# Fitting a nanobody to NusB

The nanobody covers a mostly helical surface of NusB, a bacterial transcription antitermination protein. Aromatic and small nonpolar side chains lie there among several glutamines and an arginine.

Target sequence: MNNPSTPSARRKARRFTLQALYQWQLAGAAVSDIEAQFLANQDFAKVDREYFHDLLHGVLGQVKTLDEQLTPYLDRRVEELSQVEKAILRLGAFELKERQDVPYRVVINEGIELAKVFGAEDSFKYVNGVLDKLARQLRYAEASERRPRD

Starting nanobody: QVQLQESGGGLVQPGGSLRLSCAASGFTSGILFMSWVRQAPGEGREWVSSIIVGGGATYYDDSVKGRFTIARDNVKNTLYLLMDSLKSDDTAVYYCTTFDFDGTSGGGGLVWGQGTQVTVSS

This is the structural model for those sequences.
């Protein structure tokens, strides 16, 4: 059984959050109802439940702000993104903005992995490009201090 | 891995009815909700309806509300779309889709069927 704060438990929380965001984008139920449905119908024994709660409520509580922050780095309007790409970008934007305890490279890598699993063939490249640009804005100090080997 | 297979499409006159089926097979324990999405020739995909597995809550796009009914047979793992009062604008390929959470390693959790053609012709 995973410890609730482990990287694996948080990765599972992100995957459930992605599914919940996708459901919300299509059908638009109340956040608490979506969360209750996931807790009742899925196995959360190895999932960081508090992280799932924070991500889901955090994203849906500020969707407009997150979309506005993403917009300068998109090649199209937010409404024209695929539902999976939109959900991944919103989740990544929220973590970059509000979860300073998560290194920005981890946020980007987790977004890439979600896109590889759930997205179309090349979605991960698009997700990477958008989140990298947003991270340079939202995490300027961190990004300037730790440069990849270039 | 979850596999989805649609059936029940066909040619129908305006005002007619059809019932689409989507049989889910494979490992289905991770399915939280199922959806119908349609695509008319030369157009993008359009969400039609969804149902939540377990609680059974249903959702519809405004263009089909009151005419279409989504339902699920929990025993057979089969999704249905009952379409009444069909219009020429409903002509499309109808796809069944879901997330396959347990099959995510190695190949995308969003699963689509092959689609079934619905043609409403006057």
């Amino acid at each position: 059984m995973n410890n609730p704060s482990t990287p694996s438990a948080r990765r599972k929380a992100r995957r459930f959050t992605l599914q919940a965001l996708y459901q919300w984008q299509l059908a638009g139920a109340a956040v608490s109802d979506i969360e209750a449905q996931f807790l009742a119908n899925q196995d959360f024994a190895k999932v960081d439940r508090e992280y799932f709660h924070d991500l889901l409520h955090g994203v849906l509580g500020q969707v407009k702000t997150l979309d506005e922050q993403l917009t300068p780095y998109l090649d199209r309007r937010v409404e024209e993104l695929s539902q999976v790409e939109k959900a991944i970008l919103r989740l990544g934007a929220f973590e970059l903005k509000e979860r300073q305890d998560v290194p920005y490279r981890v946020v980007i890598n987790e977004g890439i992995e979600l896109a590889k699993v759930f997205g179309a063939e090349d979605s991960f490249k698009y997700v990477n490009g958008v989140l990298d640009k947003l991270a340079r804005q939202l995490r300027y100090a961190e990004a300037s201090e730790r440069r990849p080997r270039d | 891995q979850v596999q989805l297979q649609e059936s029940g499409g066909g040619l129908v006159q305006p005002g007619g009815s059809l019932r689409l089926s989507c049989a889910a097979s494979g490992f289905t324990s991770g399915i939280l909700f199922m959806s119908w999405v349609r695509q008319a020739p030369g157009e993008g995909r359009e969400w039609v309806s969804s149902i939540i597995v377990g609680g059974g809550a249903t959702y519809y796009d405004d263009s089909v509300k009151g005419r279409f009914t989504i339902a699920r047979d929990n025993v057979k793992n089969t999704l249905y779309l009952l379409m009444d009062s069909l219009k020429s604008d409903d002509t499309a390929v109808y796809y069944c889709t879901t997330f396959d959470f347990d099959g995510t390693s190695g190949g995308g959790g969003l699963v689509w069927g092959q689609g079934t053609q619905v043609t409403v012709s006057s």

All structures and binding outcomes here are computed predictions, not measurements. Residues are numbered sequentially along each chain, without an antibody scheme. Each trial makes two swaps in the working design, the best variant so far. Swapped residues are always the binder's, and the partners they touch are NusB's.

## Around CDR2

Q: In trial 1, Ser50 has no stable partner and Gly54 grazes Asn41. What do S50L and G54T do?

A: Predicted binding is reduced. No reliable pose emerges, so contacts cannot explain the loss.

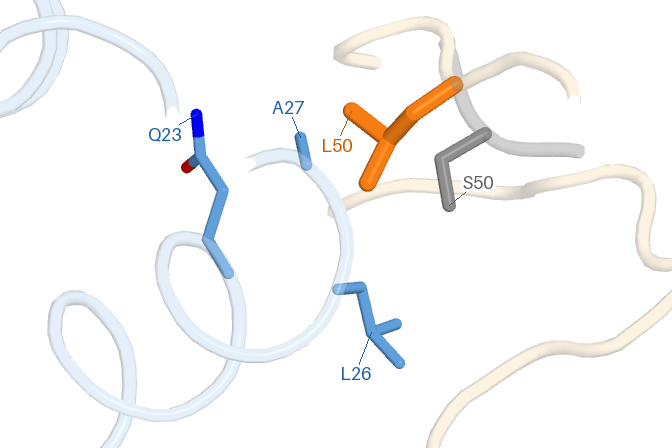
S50L near target Gln23, Leu26 and Ala27, with the old side chain gray, the new one orange and target residues blue. Here and below, any dashes link polar atoms that lie close in one sampled model; the text follows the consensus of the predictions, so the two can differ.

Q: Trial 2 pairs I52F with G54N. Ile52 rests against Gln37, and Gly54 skims Asn41. What follows?

A: Predicted binding is essentially unchanged, and the starting design stays. Both new residues keep the same partners, but the pose shifts, parting binder Leu32 from target Phe38 and binder Phe101 from target Phe16. The extra bulk seems to add little.

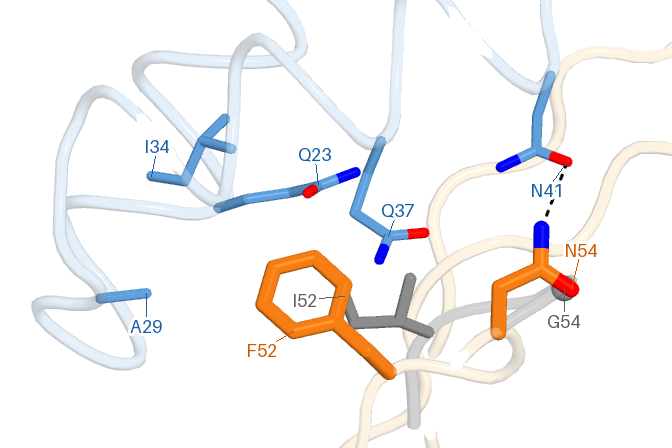
I52F and G54N beside target Gln37 and Asn41.

## CDR1 and CDR3 around target Gln19 and Tyr22

Q: Leu32 in CDR1 lies against Gln19 and Phe38, and Leu110 in CDR3 against Tyr22 and Val84. How does trial 3, L32Y with L110W, fare?

A: Predicted binding is greatly reduced, and the binder cannot be placed with confidence. Either large ring may crowd a space that accommodates leucine.

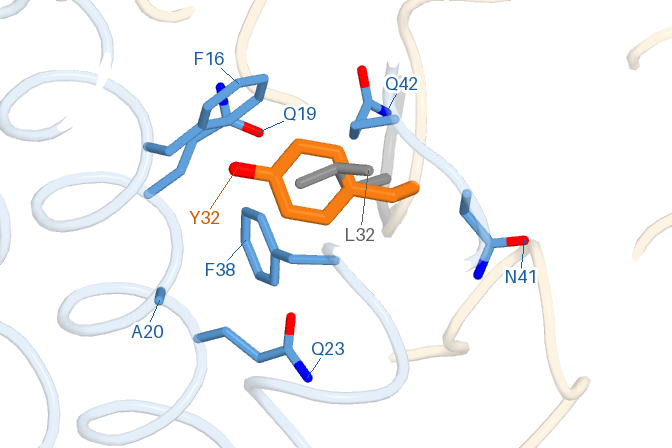
L32Y overlaid on the working design's pose, near target Gln19, Phe38 and Gln42.

Q: Trial 4 makes F99N and T104Y in CDR3. Phe99 contacts Gln19, Tyr22 and Phe118, while Thr104 just reaches Arg15. What happens?

A: The pair leaves predicted binding sharply reduced, with no dependable pose. Small, polar asparagine may cover the target's aromatic rings poorly, though T104Y could also be responsible.

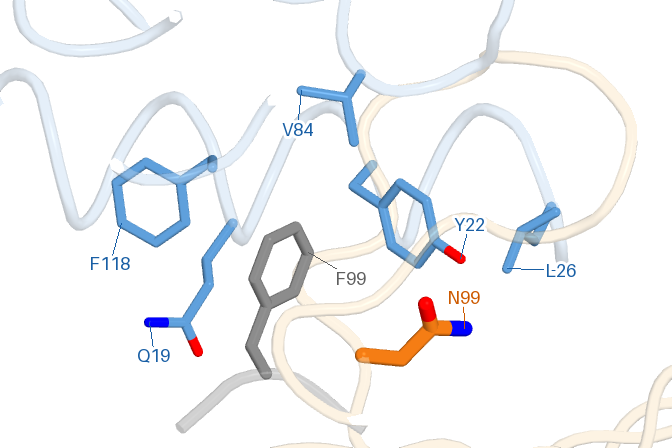
F99N overlaid on the working design's pose, near target Gln19, Tyr22 and Phe118.

Q: Phe33 in CDR1 sits against Tyr22 and Gln23, and Gly109 in CDR3 hydrogen-bonds to Val117, backbone to backbone. What comes of F33Y and G109N in trial 5?

A: Predicted binding is strongly reduced, and the pose is uncertain. The added hydroxyl may be buried without a partner, or asparagine may disturb a backbone shape that glycine allows.

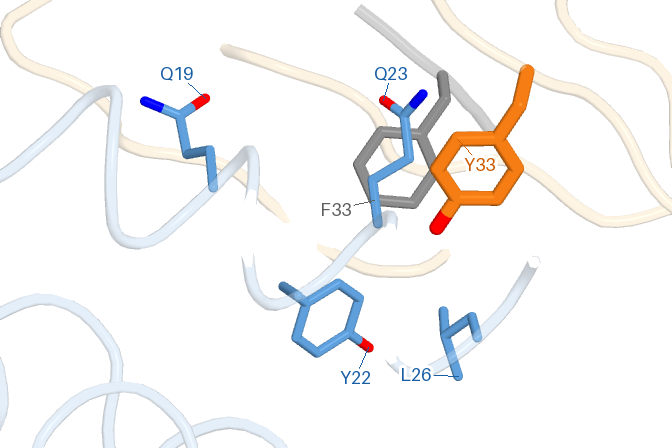
F33Y among target Gln19, Tyr22, Gln23 and Leu26.

Q: Trial 6 combines L32N and F99Y. Leu32 touches Gln19 and Phe38, and Phe99 touches Gln19, Tyr22 and Phe118. What is the effect?

A: Predicted binding is reduced. Both side chains become more polar, but without a trustworthy pose the cause stays open.

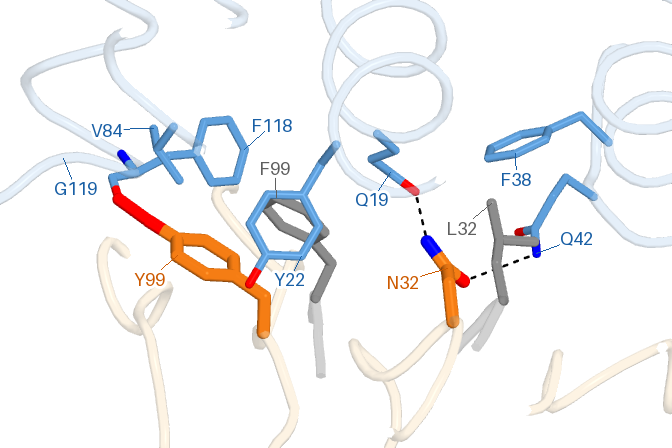
F99Y and L32N near target Gln19, Tyr22, Phe38 and Phe118.

Q: In CDR1, Gly30 brushes Gln42 and Ser35 brushes Leu26. What do G30T and S35F bring in trial 7?

A: Predicted binding is heavily reduced, and no clear pose forms. A phenyl ring may not fit in the serine's place, or the loop may need glycine's flexibility.

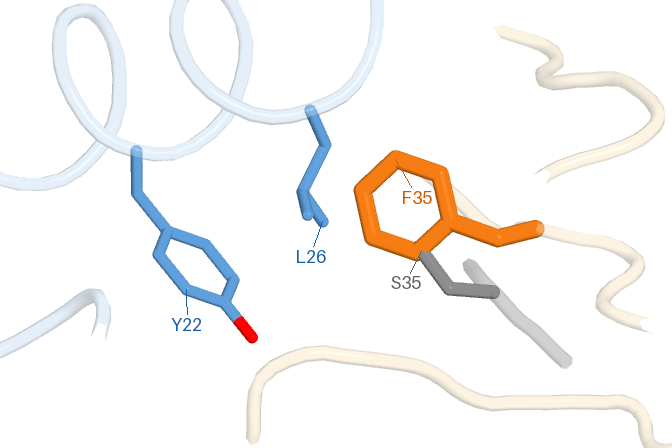
S35F beside target Tyr22 and Leu26.

Q: Trial 8 makes L32Q and F99L, with Leu32 starting against Gln19 and Phe38, and Phe99 against Gln19, Tyr22 and Phe118. How does it compare?

A: Predicted binding is greatly improved, and both swaps enter the working design. Gln32 meets Gln42 and hydrogen-bonds to it, while Leu99 keeps the ring's partners. Glutamine reaches farther than asparagine, and leucine may fit the aromatic patch more easily while staying nonpolar. Neither swap can be credited alone.

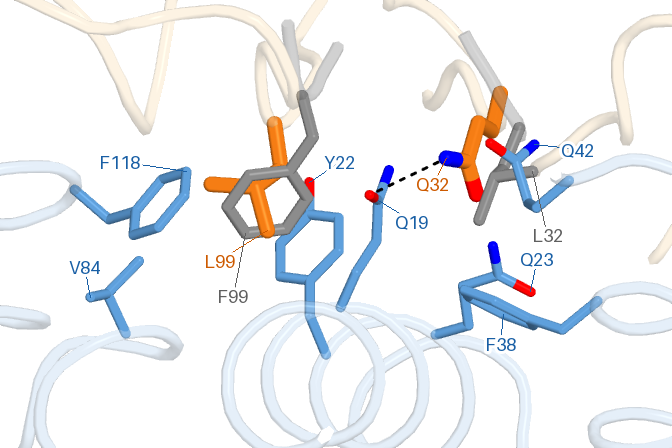
F99L and L32Q near target Gln19, Tyr22, Gln42 and Phe118.

## Toward target Arg15 and Ala27

Q: Tyr59 in CDR2 leans on Ala27 and Ala29, and Phe101 in CDR3 on Arg15, Phe16 and Gln19. What happens with Y59R and F101M in trial 9?

A: Predicted binding is much improved, so both are carried forward. Arg59 hydrogen-bonds to the backbone of Ala27 and still touches Ala29. Met101 contacts Arg15, Gln19 and Phe118, and its backbone hydrogen-bonds to Arg15. Binder Leu110 gains target Gln83, while binder Leu99 loses target Phe118. Flexible side chains may let these hydrogen bonds form, though each swap's share is unknown.

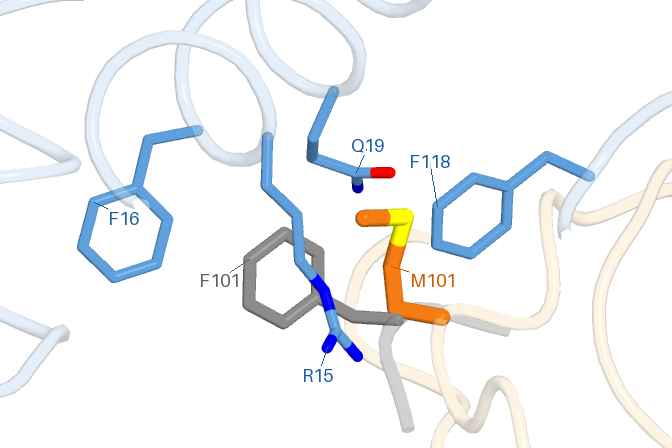
F101M among target Arg15, Phe16, Gln19 and Phe118.

Q: Gln32 now only grazes Gln19 and Gln42, and Leu99 rests on Tyr22. What does trial 10, Q32N with L99P, do?

A: Predicted binding is severely reduced, with no reliable placement. Proline may distort CDR3 by restricting its backbone, and the shorter amide at position 32 could contribute.

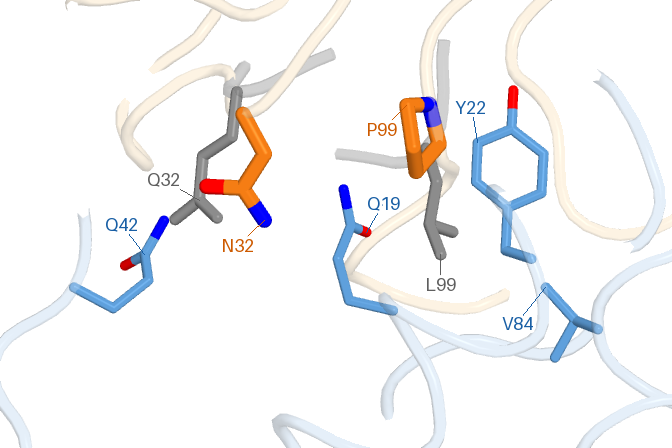
Q32N and L99P overlaid on the working design's pose, near target Gln19, Tyr22, Gln42 and Val84.

Q: Trial 11 makes S50V and M101D. Ser50 lightly touches Ala27, while Met101 bonds to Arg15 and also lies against Gln19 and Phe118. What results?

A: Predicted binding is greatly reduced. Yet Val50 settles against Ala27, and Asp101 forms a salt bridge with Arg15, hydrogen-bonds to Gln19 and touches Phe118. Binder Gln32 and Leu99 gain contacts too, although binder Leu110 loses target Gln83. The contacts alone do not explain the drop. Stripping water from a carboxylate beside an aromatic ring may cost more than the new bonds repay.

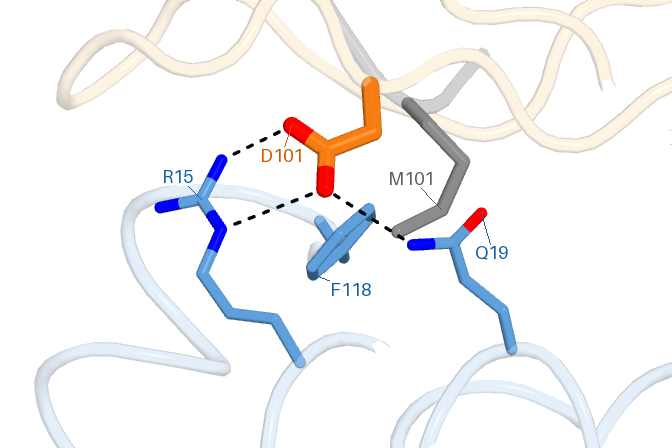
M101D beside target Arg15, Gln19 and Phe118.

## Across the site, from target Ala27 to Val84

Q: Arg59 bonds to the Ala27 backbone and touches Ala29, and Leu99 contacts Tyr22. How do R59M and L99D fare in trial 12?

A: They leave predicted binding far reduced. The binder adopts a different pose, with Met59 against Phe38. Asp99 contacts Tyr22, Ser82 and Gln83, with hydrogen bonds from its backbone to Tyr22 and from its side chain to the backbones of Gln83 and Val84. Losing the arginine's bond, or putting charge on a nonpolar patch, may unsettle the earlier arrangement.

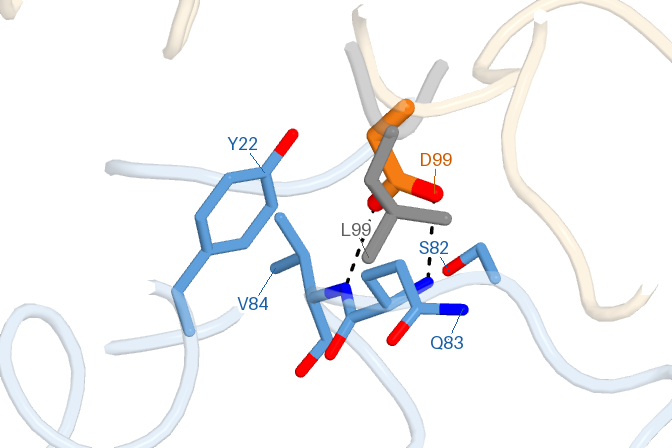
L99D near target Tyr22, Ser82, Gln83 and Val84, with the old binder overlaid on the new pose.

Q: Trial 13 makes D102E and L110A in CDR3. Asp102 skims Arg15, and Leu110 nestles against Tyr22, Gln83 and Val84. What changes?

A: Predicted binding is sharply reduced. Glu102 finds no lasting partner, and Ala110 only brushes Val84 and Phe118. Binder Gly109 gains a backbone hydrogen bond with target Phe118, but binder Met101 loses its packing against target Arg15. Alanine probably leaves the leucine's space underfilled, though D102E may matter too.

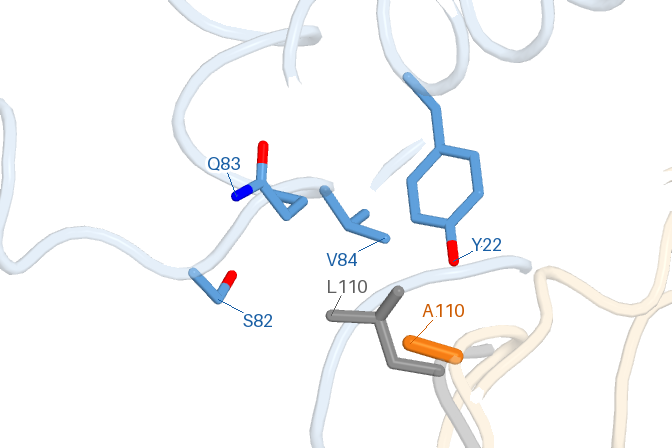
L110A near target Tyr22, Ser82, Gln83 and Val84.

Q: Gln32 makes faint contact with Gln19 and Gln42, as Ser50 does with Ala27. What follows from Q32D and S50M in trial 14?

A: Predicted binding is strongly reduced, and the pose is unresolved. Charge at position 32 or bulk at position 50 may be to blame, but no contacts are available to decide.

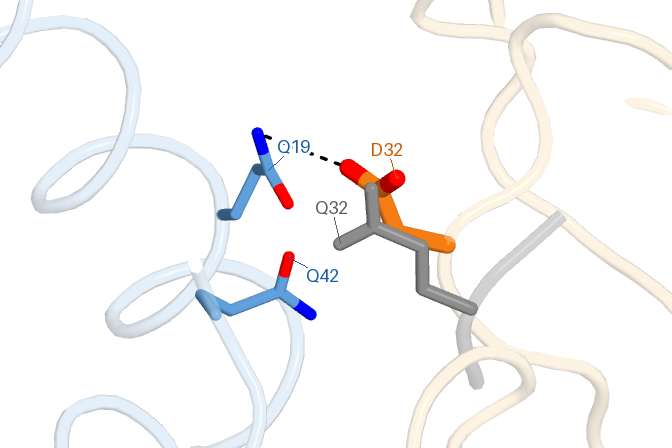
Q32D beside target Gln19 and Gln42.

Q: Trial 15 pairs R59V with G109W. Arg59 holds the Ala27 backbone and touches Ala29, while Gly109 now just grazes Val117 and Phe118. How does it turn out?

A: Predicted binding is greatly reduced, without a convincing pose. Valine's side chain cannot make the arginine's hydrogen bond, and tryptophan may lack room where glycine sits.

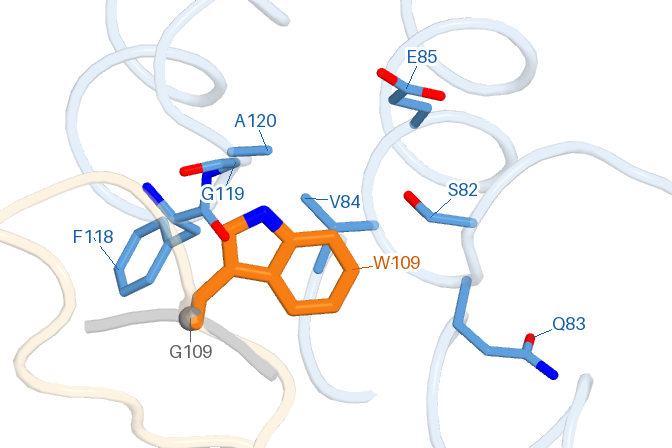
G109W overlaid on the working design's pose, near target Gln83, Val84 and Phe118.

## The whole interface

The best design is the trial 9 variant, carrying L32Q, Y59R, F99L and F101M. Its predicted binding is greatly improved over the start, and its interface is modelled with confidence.

Final nanobody: QVQLQESGGGLVQPGGSLRLSCAASGFTSGIQFMSWVRQAPGEGREWVSSIIVGGGATRYDDSVKGRFTIARDNVKNTLYLLMDSLKSDDTAVYYCTTLDMDGTSGGGGLVWGQGTQVTVSS

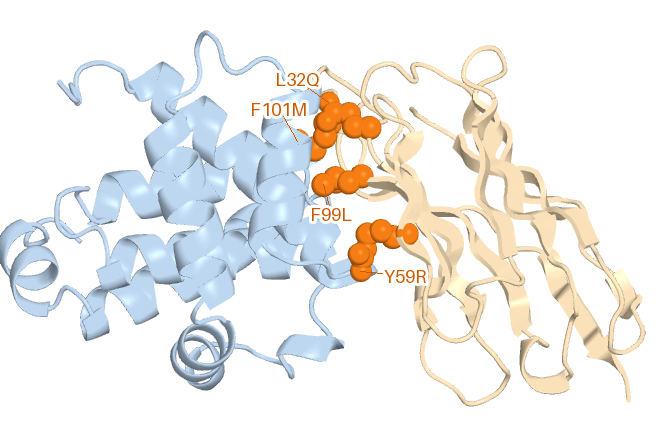
The final complex, with NusB pale blue, the binder pale orange and side chains that differ from the start as orange spheres.

The predictions favor nonpolar cover around target Tyr22, supplied by binder Phe33, Leu99 and Leu110, the last also reaching target Gln83 and Val84. Framework Trp47, never swapped, covers target Leu26 and Ala27, while binder Ile52 meets target Gln37. They also favor long, flexible side chains: arginine at binder position 59 to bond to the target backbone, uncharged methionine at 101 beside target Arg15 and Phe118, and glutamine at 32, although its final contact is light.

They disfavor variants with aspartate at binder position 32, 99 or 101, asparagine or proline at 99, a much smaller or larger residue at 110, or added bulk at 35, 50 or 109. Because every swap comes paired, these preferences are inferences. Overall, the predictions favor snug nonpolar packing supported by hydrogen bonds to backbone atoms, with charge kept off the target's aromatic patch.